# Shaping a nanobody against nitrogen regulatory protein P-II

The surface in question lies where helices, strand edges and connecting loops meet on nitrogen regulatory protein P-II from an unclassified Anderseniella. It mixes charged, polar and hydrophobic side chains. The binder is a nanobody, with three variable loops (CDR1, CDR2 and CDR3) on a framework. All structures and changes in binding described here come from computation, and none has been measured.

Target sequence, possibly a single domain: MKTHKKKRIEIMIEAAALHRIIEILDRFGVTGYTVLPALAGRGMSGDWQRDDVFGDTARIVSVVCITDPSREESVLLATKGIVERYIGIVSVCDVEVLRSEHF

Starting nanobody: QVQLVETGGGLVQAGGSLRLSCAASGSTSGIANMGWFRQAPGKEREFVATILVSDDETYYADSVKGRFTISRDNGKNMVYLQMHSLKPEDTAIYYCAANVRSTSGFGDGPTYWGQGTQVTVSS

Here is the predicted structure of the unmutated complex.
């Protein structure tokens, strides 16, 4: 079975910043991403929950993409200013992906 | 298929300046960004700078920020790296790279590389 080494980049961030992250990824031509909602969590600033009664809930979303290692740092740099401005975390890990097509 | 050719490398004294050029040819319409990487002997290749084709927005590695400027011409086929205040630690082979937009919802688009140009900064 053949696999290919890639990077999985996950940007967990306040939902208010989602459109800025997506805009950057689109402009970079990184169109293979998935957005996942988060239901609840805890950070150093305290707890948060998606269904806060008063309606000003700080929702967190996760934007996930898998890309070539050569694109990793440029994507990280492009999102850095946004991640620093909002509550968010960017993580990267090495993954192997199974592909049926050959380029 | 995209072909990339770097020029402008050479020997320069510390504190000096140098300008690298990269010419892109072939199927260039799908390029989303172009940039520069470098590899010093015994080290991993590292990111230097990139420029977005859509609006010329630029991004730099911290190690070169304020000293290097990436730009491209309005013909869209030439990318430049203007290097100022060069240090011996900038000595490396500099590679031009072009990232092509993916045509699928999940795949990564191809990345094309030039053959590299040597930059040597003497102390």

Residues are numbered sequentially along each chain, without an antibody numbering scheme. Every swap is made in the binder, and each design is built on and compared with the incumbent, the best design so far. The first incumbent is the starting nanobody, which has no reliable modelled position on the target.

## Design 1

What happens with Tyr59Arg/Ser104Asp/Asp108Gly, spanning CDR2 and CDR3?

Prediction: The design ranks lower. An aromatic ring gives way to a positive charge, and an acidic group shifts along CDR3. Neither version settles convincingly on the target, so contacts cannot explain the difference.

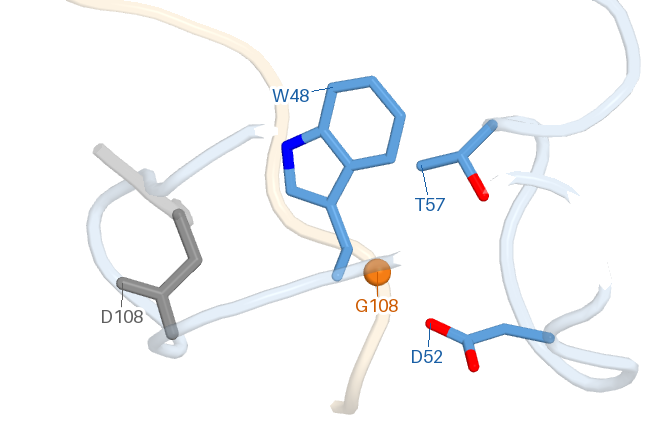
Asp108Gly near target Trp48, Asp52 and Thr57, with the binders overlaid, the old side chain in gray, the new in orange and target residues in blue. Here and below, any dashes link polar atoms that lie close in one sampled model; only those that persist from model to model count as bonds in the text.

## Design 2

How does Glu57Asp/Tyr59Arg fare in CDR2?

Prediction: These swaps are expected to reduce affinity. One shortens an acidic side chain, and the other again trades tyrosine for arginine. The binder's placement stays uncertain, and neither swap is tested alone.

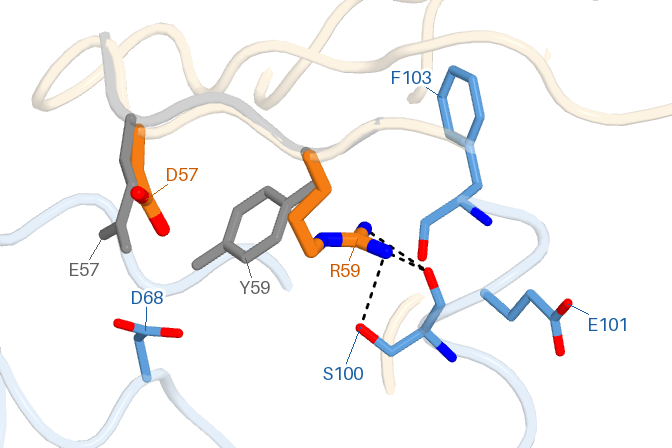
Glu57Asp/Tyr59Arg in an overlay, with target Asp68, Ser100, Glu101 and Phe103.

## Design 3

What follows from Asp55Glu in CDR2 together with Phe106Leu/Thr111Glu in CDR3?

Prediction: It ranks worse. The swaps lengthen one acid, remove a ring and add another acid, but no dependable interface emerges to show which matters.

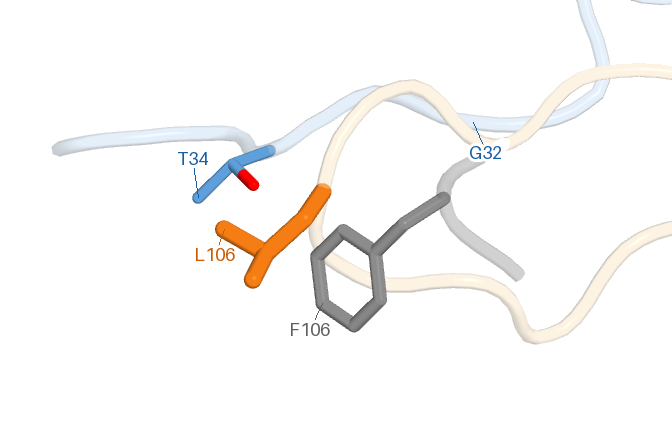
Phe106Leu beside target Gly32 and Thr34.

## Design 4

What is the effect of Tyr59Gln/Ser102Trp, which takes a ring from CDR2 and adds one to CDR3?

Prediction: The pair is predicted to impair binding. Tryptophan offers plenty of surface for burial, yet the binder remains without a credible pose, leaving the cause open.

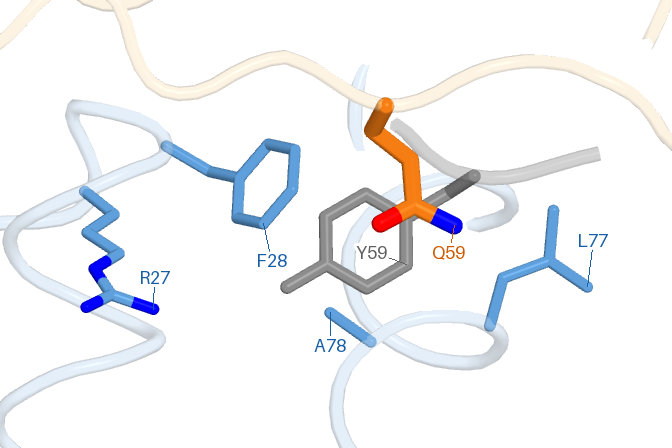
Tyr59Gln with target Arg27, Phe28, Leu77 and Ala78.

## Design 5

Where does Asn99Glu/Ser102Thr, both in CDR3, leave the binder?

Prediction: It ranks lower than the incumbent. A neutral amide becomes a longer acid, and a serine gains a methyl group. There are no trustworthy contacts to compare.

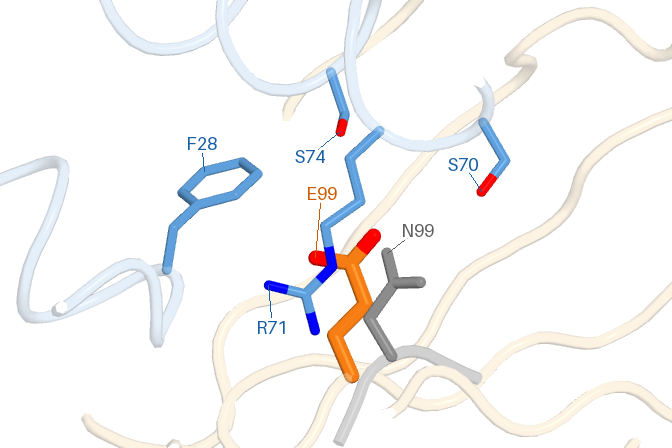
Asn99Glu among target Phe28, Ser70, Arg71 and Ser74.

## Design 6

What comes of Leu52Phe in CDR2 combined with Gly107Phe/Asp108Gly in CDR3?

Prediction: The combination is expected to reduce affinity. Adding rings and removing a charge makes the loops more hydrophobic, but that does not produce a well-defined docking site.

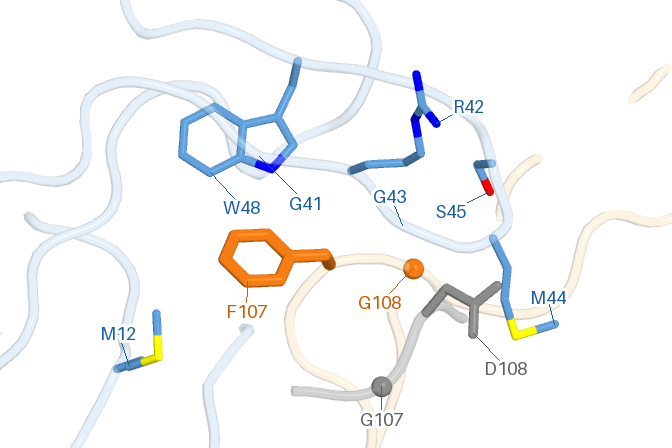
Gly107Phe/Asp108Gly in an overlay, with target Met12, Arg42, Met44 and Trp48.

## Design 7

How does CDR3 respond to Arg101Lys/Asp108Pro?

Prediction: The design ranks worse. Lysine keeps the positive charge with fewer hydrogen-bond donors, while proline removes an acid and restricts the backbone. With the pose unresolved, neither can be singled out.

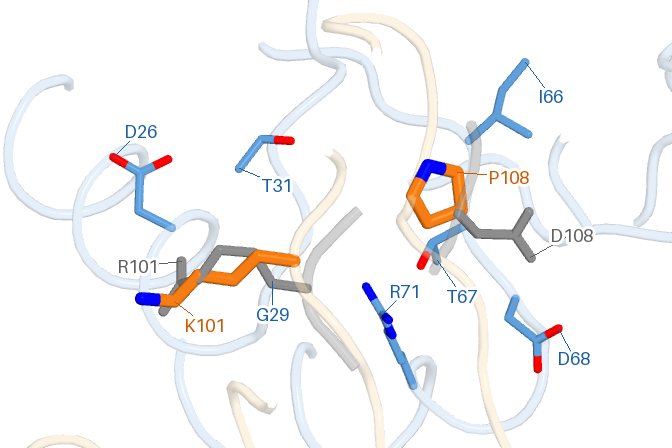
Arg101Lys/Asp108Pro with target Asp26, Gly29, Thr67, Asp68 and Arg71.

## Design 8

And Asn99Leu/Thr111Asp, toward the two ends of CDR3?

Prediction: These swaps are predicted to impair binding. One end loses a polar amide and the other gains a charge. The model again offers no firm contacts, and the starting nanobody remains the incumbent.

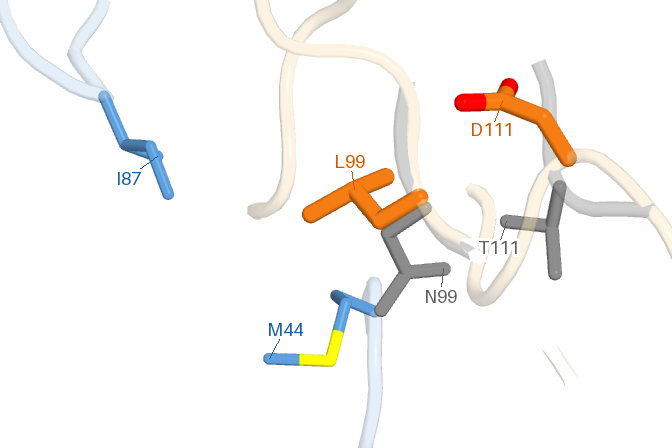
Asn99Leu/Thr111Asp in an overlay, with target Met44 and Ile87.

## Design 9

What do two aspartates in CDR3, Ser104Asp/Pro110Asp, do?

Prediction: This design ranks higher and becomes the incumbent. The nanobody now adopts a credible pose. Its Asp110 forms a backbone hydrogen bond to target Arg71, while its Asp104 has no consistent partner.

Extra negative charge may suit this basic neighbourhood, although neither new side chain makes a salt bridge. Ser104Asp also appears in design 1, so it does not guarantee a gain.

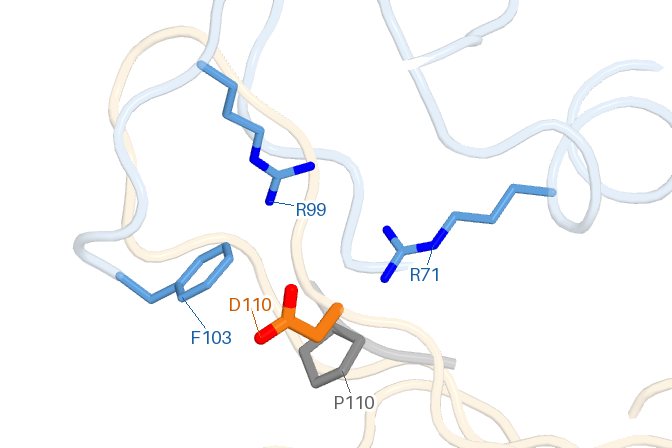
Pro110Asp near target Arg71, Arg99 and Phe103.

## Design 10

What happens when CDR3 takes Thr103Arg/Asp108Lys/Asp110Pro?

Prediction: It ranks far lower. The pose becomes unreliable. In the incumbent, binder Thr103 has no steady contact, and Asp110 meets target Arg71 through the backbone. Binder Asp108 does much more: it forms a salt bridge with target Lys6 and hydrogen-bonds to Thr67 and the Asp68 backbone.

Lysine here would face a like charge. That is a plausible cause, though the swaps are not separated.

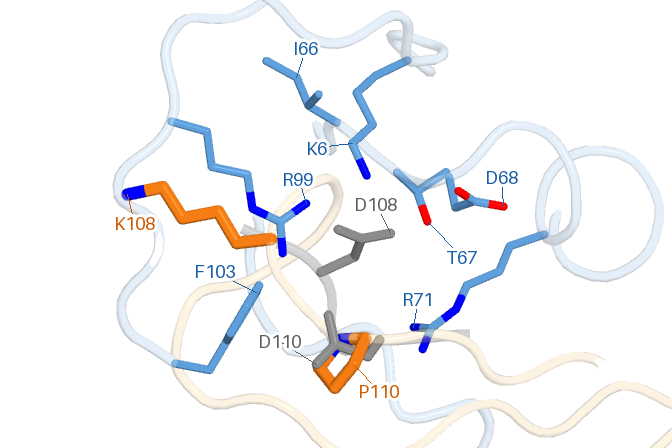
Asp108Lys/Asp110Pro in an overlay, with target Lys6, Thr67, Asp68 and Arg71.

## Design 11

How does Asn33Thr/Gly107Asp, pairing CDR1 with CDR3, compare?

Prediction: The pair is expected to enhance affinity greatly, and it is carried forward. Binder Asn33 hydrogen-bonds to the backbone of target Phe28, whereas the threonine rests against that residue. Binder Gly107 only grazes target Gly32, whereas Asp107 makes a backbone hydrogen bond to target Thr31 and both hydrogen-bonds to and leans on target His102.

A methyl-bearing side chain suits an aromatic neighbour, and a carboxylate can accept a hydrogen bond from histidine. Either or both could account for the gain.

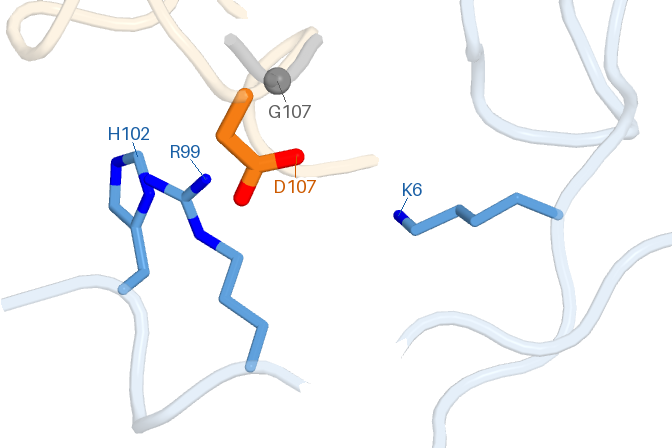
Gly107Asp with target Lys6, Arg99 and His102.

## Design 12

What results from Asn99Lys/Gly105Leu in CDR3?

Prediction: It ranks far worse. No dependable pose survives. The incumbent's Asn99 hydrogen-bonds to target Ser70 and lies against Arg71, so lysine would bring a positive charge close to another. Binder Gly105 just brushes target Thr31 and Gly32, and leucine might crowd that spot or hinder the loop's turn.

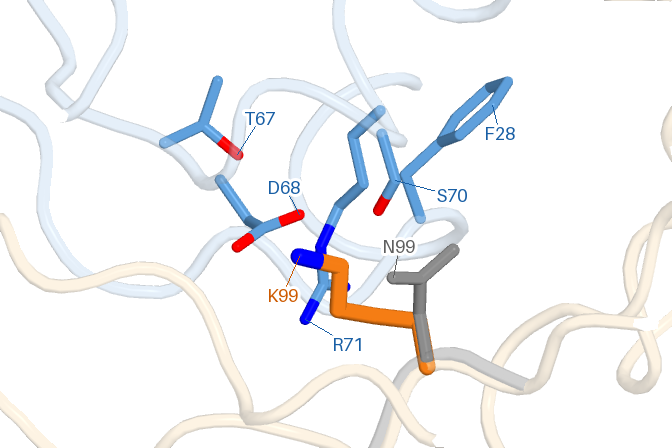
Asn99Lys in an overlay, with target Phe28, Asp68, Ser70 and Arg71.

## Design 13

What about Asp107Gly/Gly109Arg, also in CDR3?

Prediction: These swaps are predicted to impair binding severely. The binder loses its defined placement. Reverting position 107 removes the side chain that engages target His102. Binder Gly109 sits in light contact with target Arg71 and His102, where a bulky, positive arginine could bring both crowding and repulsion.

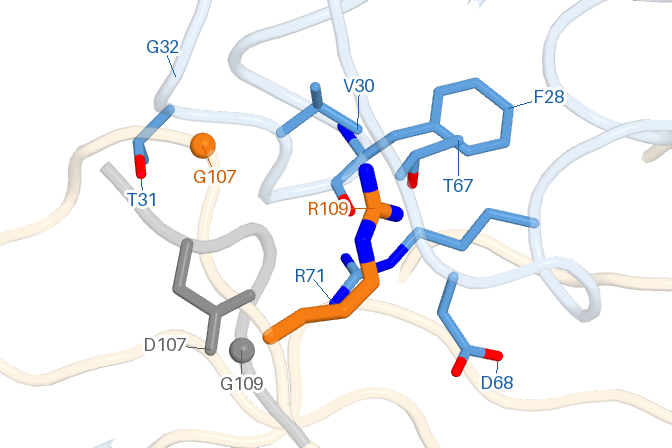
Asp107Gly/Gly109Arg in an overlay, with target Thr31, Gly32, Asp68 and Arg71.

## Design 14

Where does the CDR3 set Asn99His/Val100Ala/Asp110Pro land?

Prediction: It ranks better and takes over as the incumbent. Binder His99 keeps asparagine's hydrogen bond to target Ser70 and now lies against Ser70 as well as Arg71. Binder Ala100 preserves the backbone hydrogen bond to Arg71, and position 110 only skims Arg71 with either side chain. Binder Thr111 loses its hydrogen bond to Ser70.

Histidine's flat, polar ring may fit more snugly, but its share is not isolated. Asp110Pro also appears in design 10, so proline is evidently tolerable here, at least in this company.

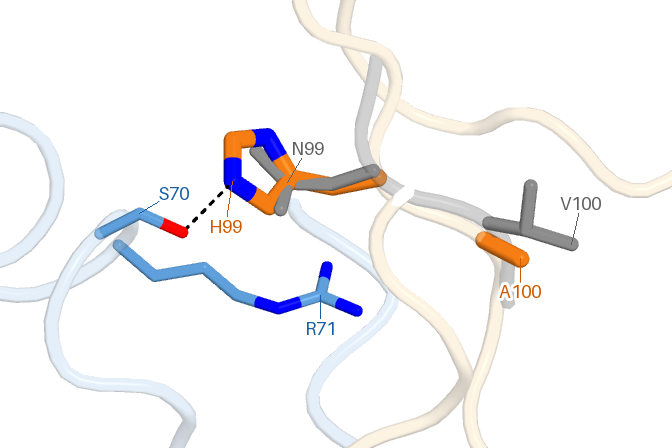
Asn99His/Val100Ala beside target Ser70 and Arg71.

## Design 15

What is the result of Thr33Val in CDR1 with Asp55Gly in CDR2?

Prediction: The design ranks much lower. Valine still contacts target Phe28, but glycine gives up the salt bridge from binder Asp55 to target Arg27. Farther off, the hydrogen bonds from binder His99 to target Ser70 and from the binder Ser102 backbone to target Gly29 disappear.

Losing the charge pair may let the whole binder shift, although threonine's missing hydroxyl could also contribute.

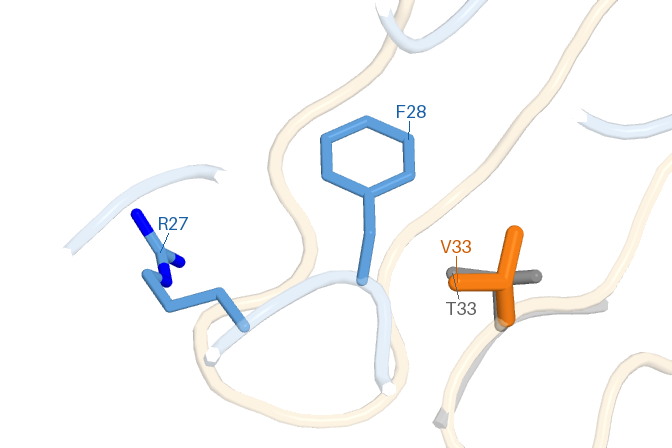
Thr33Val next to target Arg27 and Phe28.

## Design 16

How does Asp55His/His99Arg, across CDR2 and CDR3, perform?

Prediction: It is expected to reduce affinity sharply. The pose is no longer reliable. Histidine at 55 cannot supply the negative charge that pairs with target Arg27. Arginine at 99 replaces a compact partner of target Ser70 with a long cation beside Arg71, echoing the lysine in design 12.

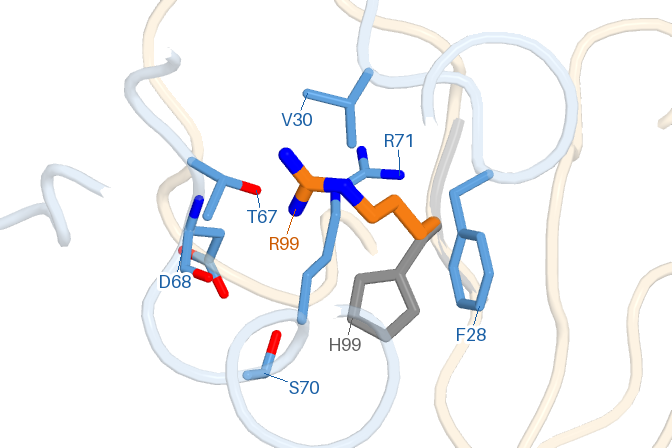
His99Arg in an overlay, with target Phe28, Asp68, Ser70 and Arg71.

## Design 17

What do three glutamates, Leu52Glu/Asp55Glu in CDR2 and Asp108Glu in CDR3, bring?

Prediction: This set ranks far worse. The model cannot place the binder with confidence. The incumbent's Leu52 lies against target Arg27 and Phe28, where a carboxylate might be costly to bury. Its Asp55 pairs with target Arg27, and its Asp108 bridges target Lys6 and Arg71 while nestling against Thr67 and Asp68.

Glutamate preserves the charge of both aspartates but may overshoot their partners. Whichever swap dominates, more negative charge is not enough in itself.

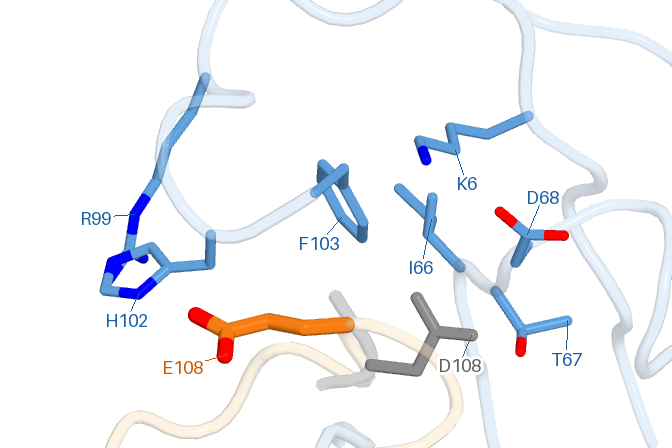
Asp108Glu with target Lys6, Thr67, Asp68 and Arg99.

## Design 18

What follows from His99Pro/Asp104Ser in CDR3?

Prediction: The swaps are predicted to impair binding substantially. Proline still touches target Arg71 but loses histidine's hydrogen bond and contact with Ser70. Binder Asp104, which by now forms a salt bridge with target Arg99, becomes a serine that only brushes target Gly32.

Binder Thr111 regains its hydrogen bond to target Ser70, and binder Asp108 gains contact with target Val30, but these apparently do not compensate.

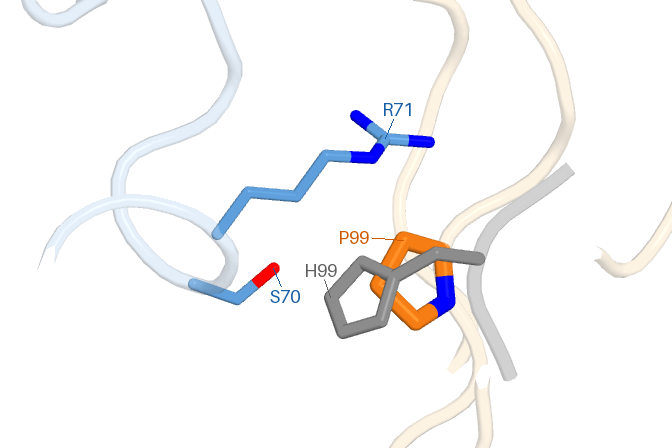
His99Pro beside target Ser70 and Arg71.

## What the target wants

Design 14 is the overall best and ranks far higher than the start, with an interface modelled at moderate confidence. It carries Asn33Thr/Asn99His/Val100Ala/Ser104Asp/Gly107Asp, with position 110 back to proline.

Final nanobody: QVQLVETGGGLVQAGGSLRLSCAASGSTSGIATMGWFRQAPGKEREFVATILVSDDETYYADSVKGRFTISRDNGKNMVYLQMHSLKPEDTAIYYCAAHARSTDGFDDGPTYWGQGTQVTVSS

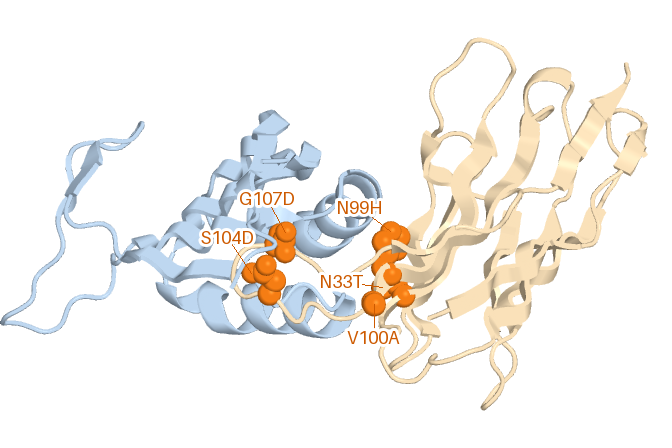
The whole final complex, with the target pale blue, the binder pale orange and side chains that differ from the start as orange spheres.

The predictions favor acids placed opposite the target's basic residues. Binder Asp108 pairs with target Lys6 and Arg71, binder Asp104 and Asp107 with target Arg99, and binder Asp55 and Glu57 with target Arg27.

They also favor nonpolar cover for target Phe28, supplied by binder Ala32, Thr33, Leu52 and Tyr59. Binder Tyr59 and framework Phe47 meet target Leu77, while framework Phe37 and Trp113 rest against target Ser70. Binder position 99 appears to want a compact hydrogen-bonding partner for Ser70, such as histidine. Small residues at binder positions 100, 102 and 109 make backbone hydrogen bonds to target Gly29, Thr31 and Arg71.

Because the swaps always come in groups, the warnings are inferences. The predictions argue against positive charges at binder positions 99, 108 and 109, replacing Asp55 or Asp108 even with glutamate, charging Leu52, and enlarging Gly105.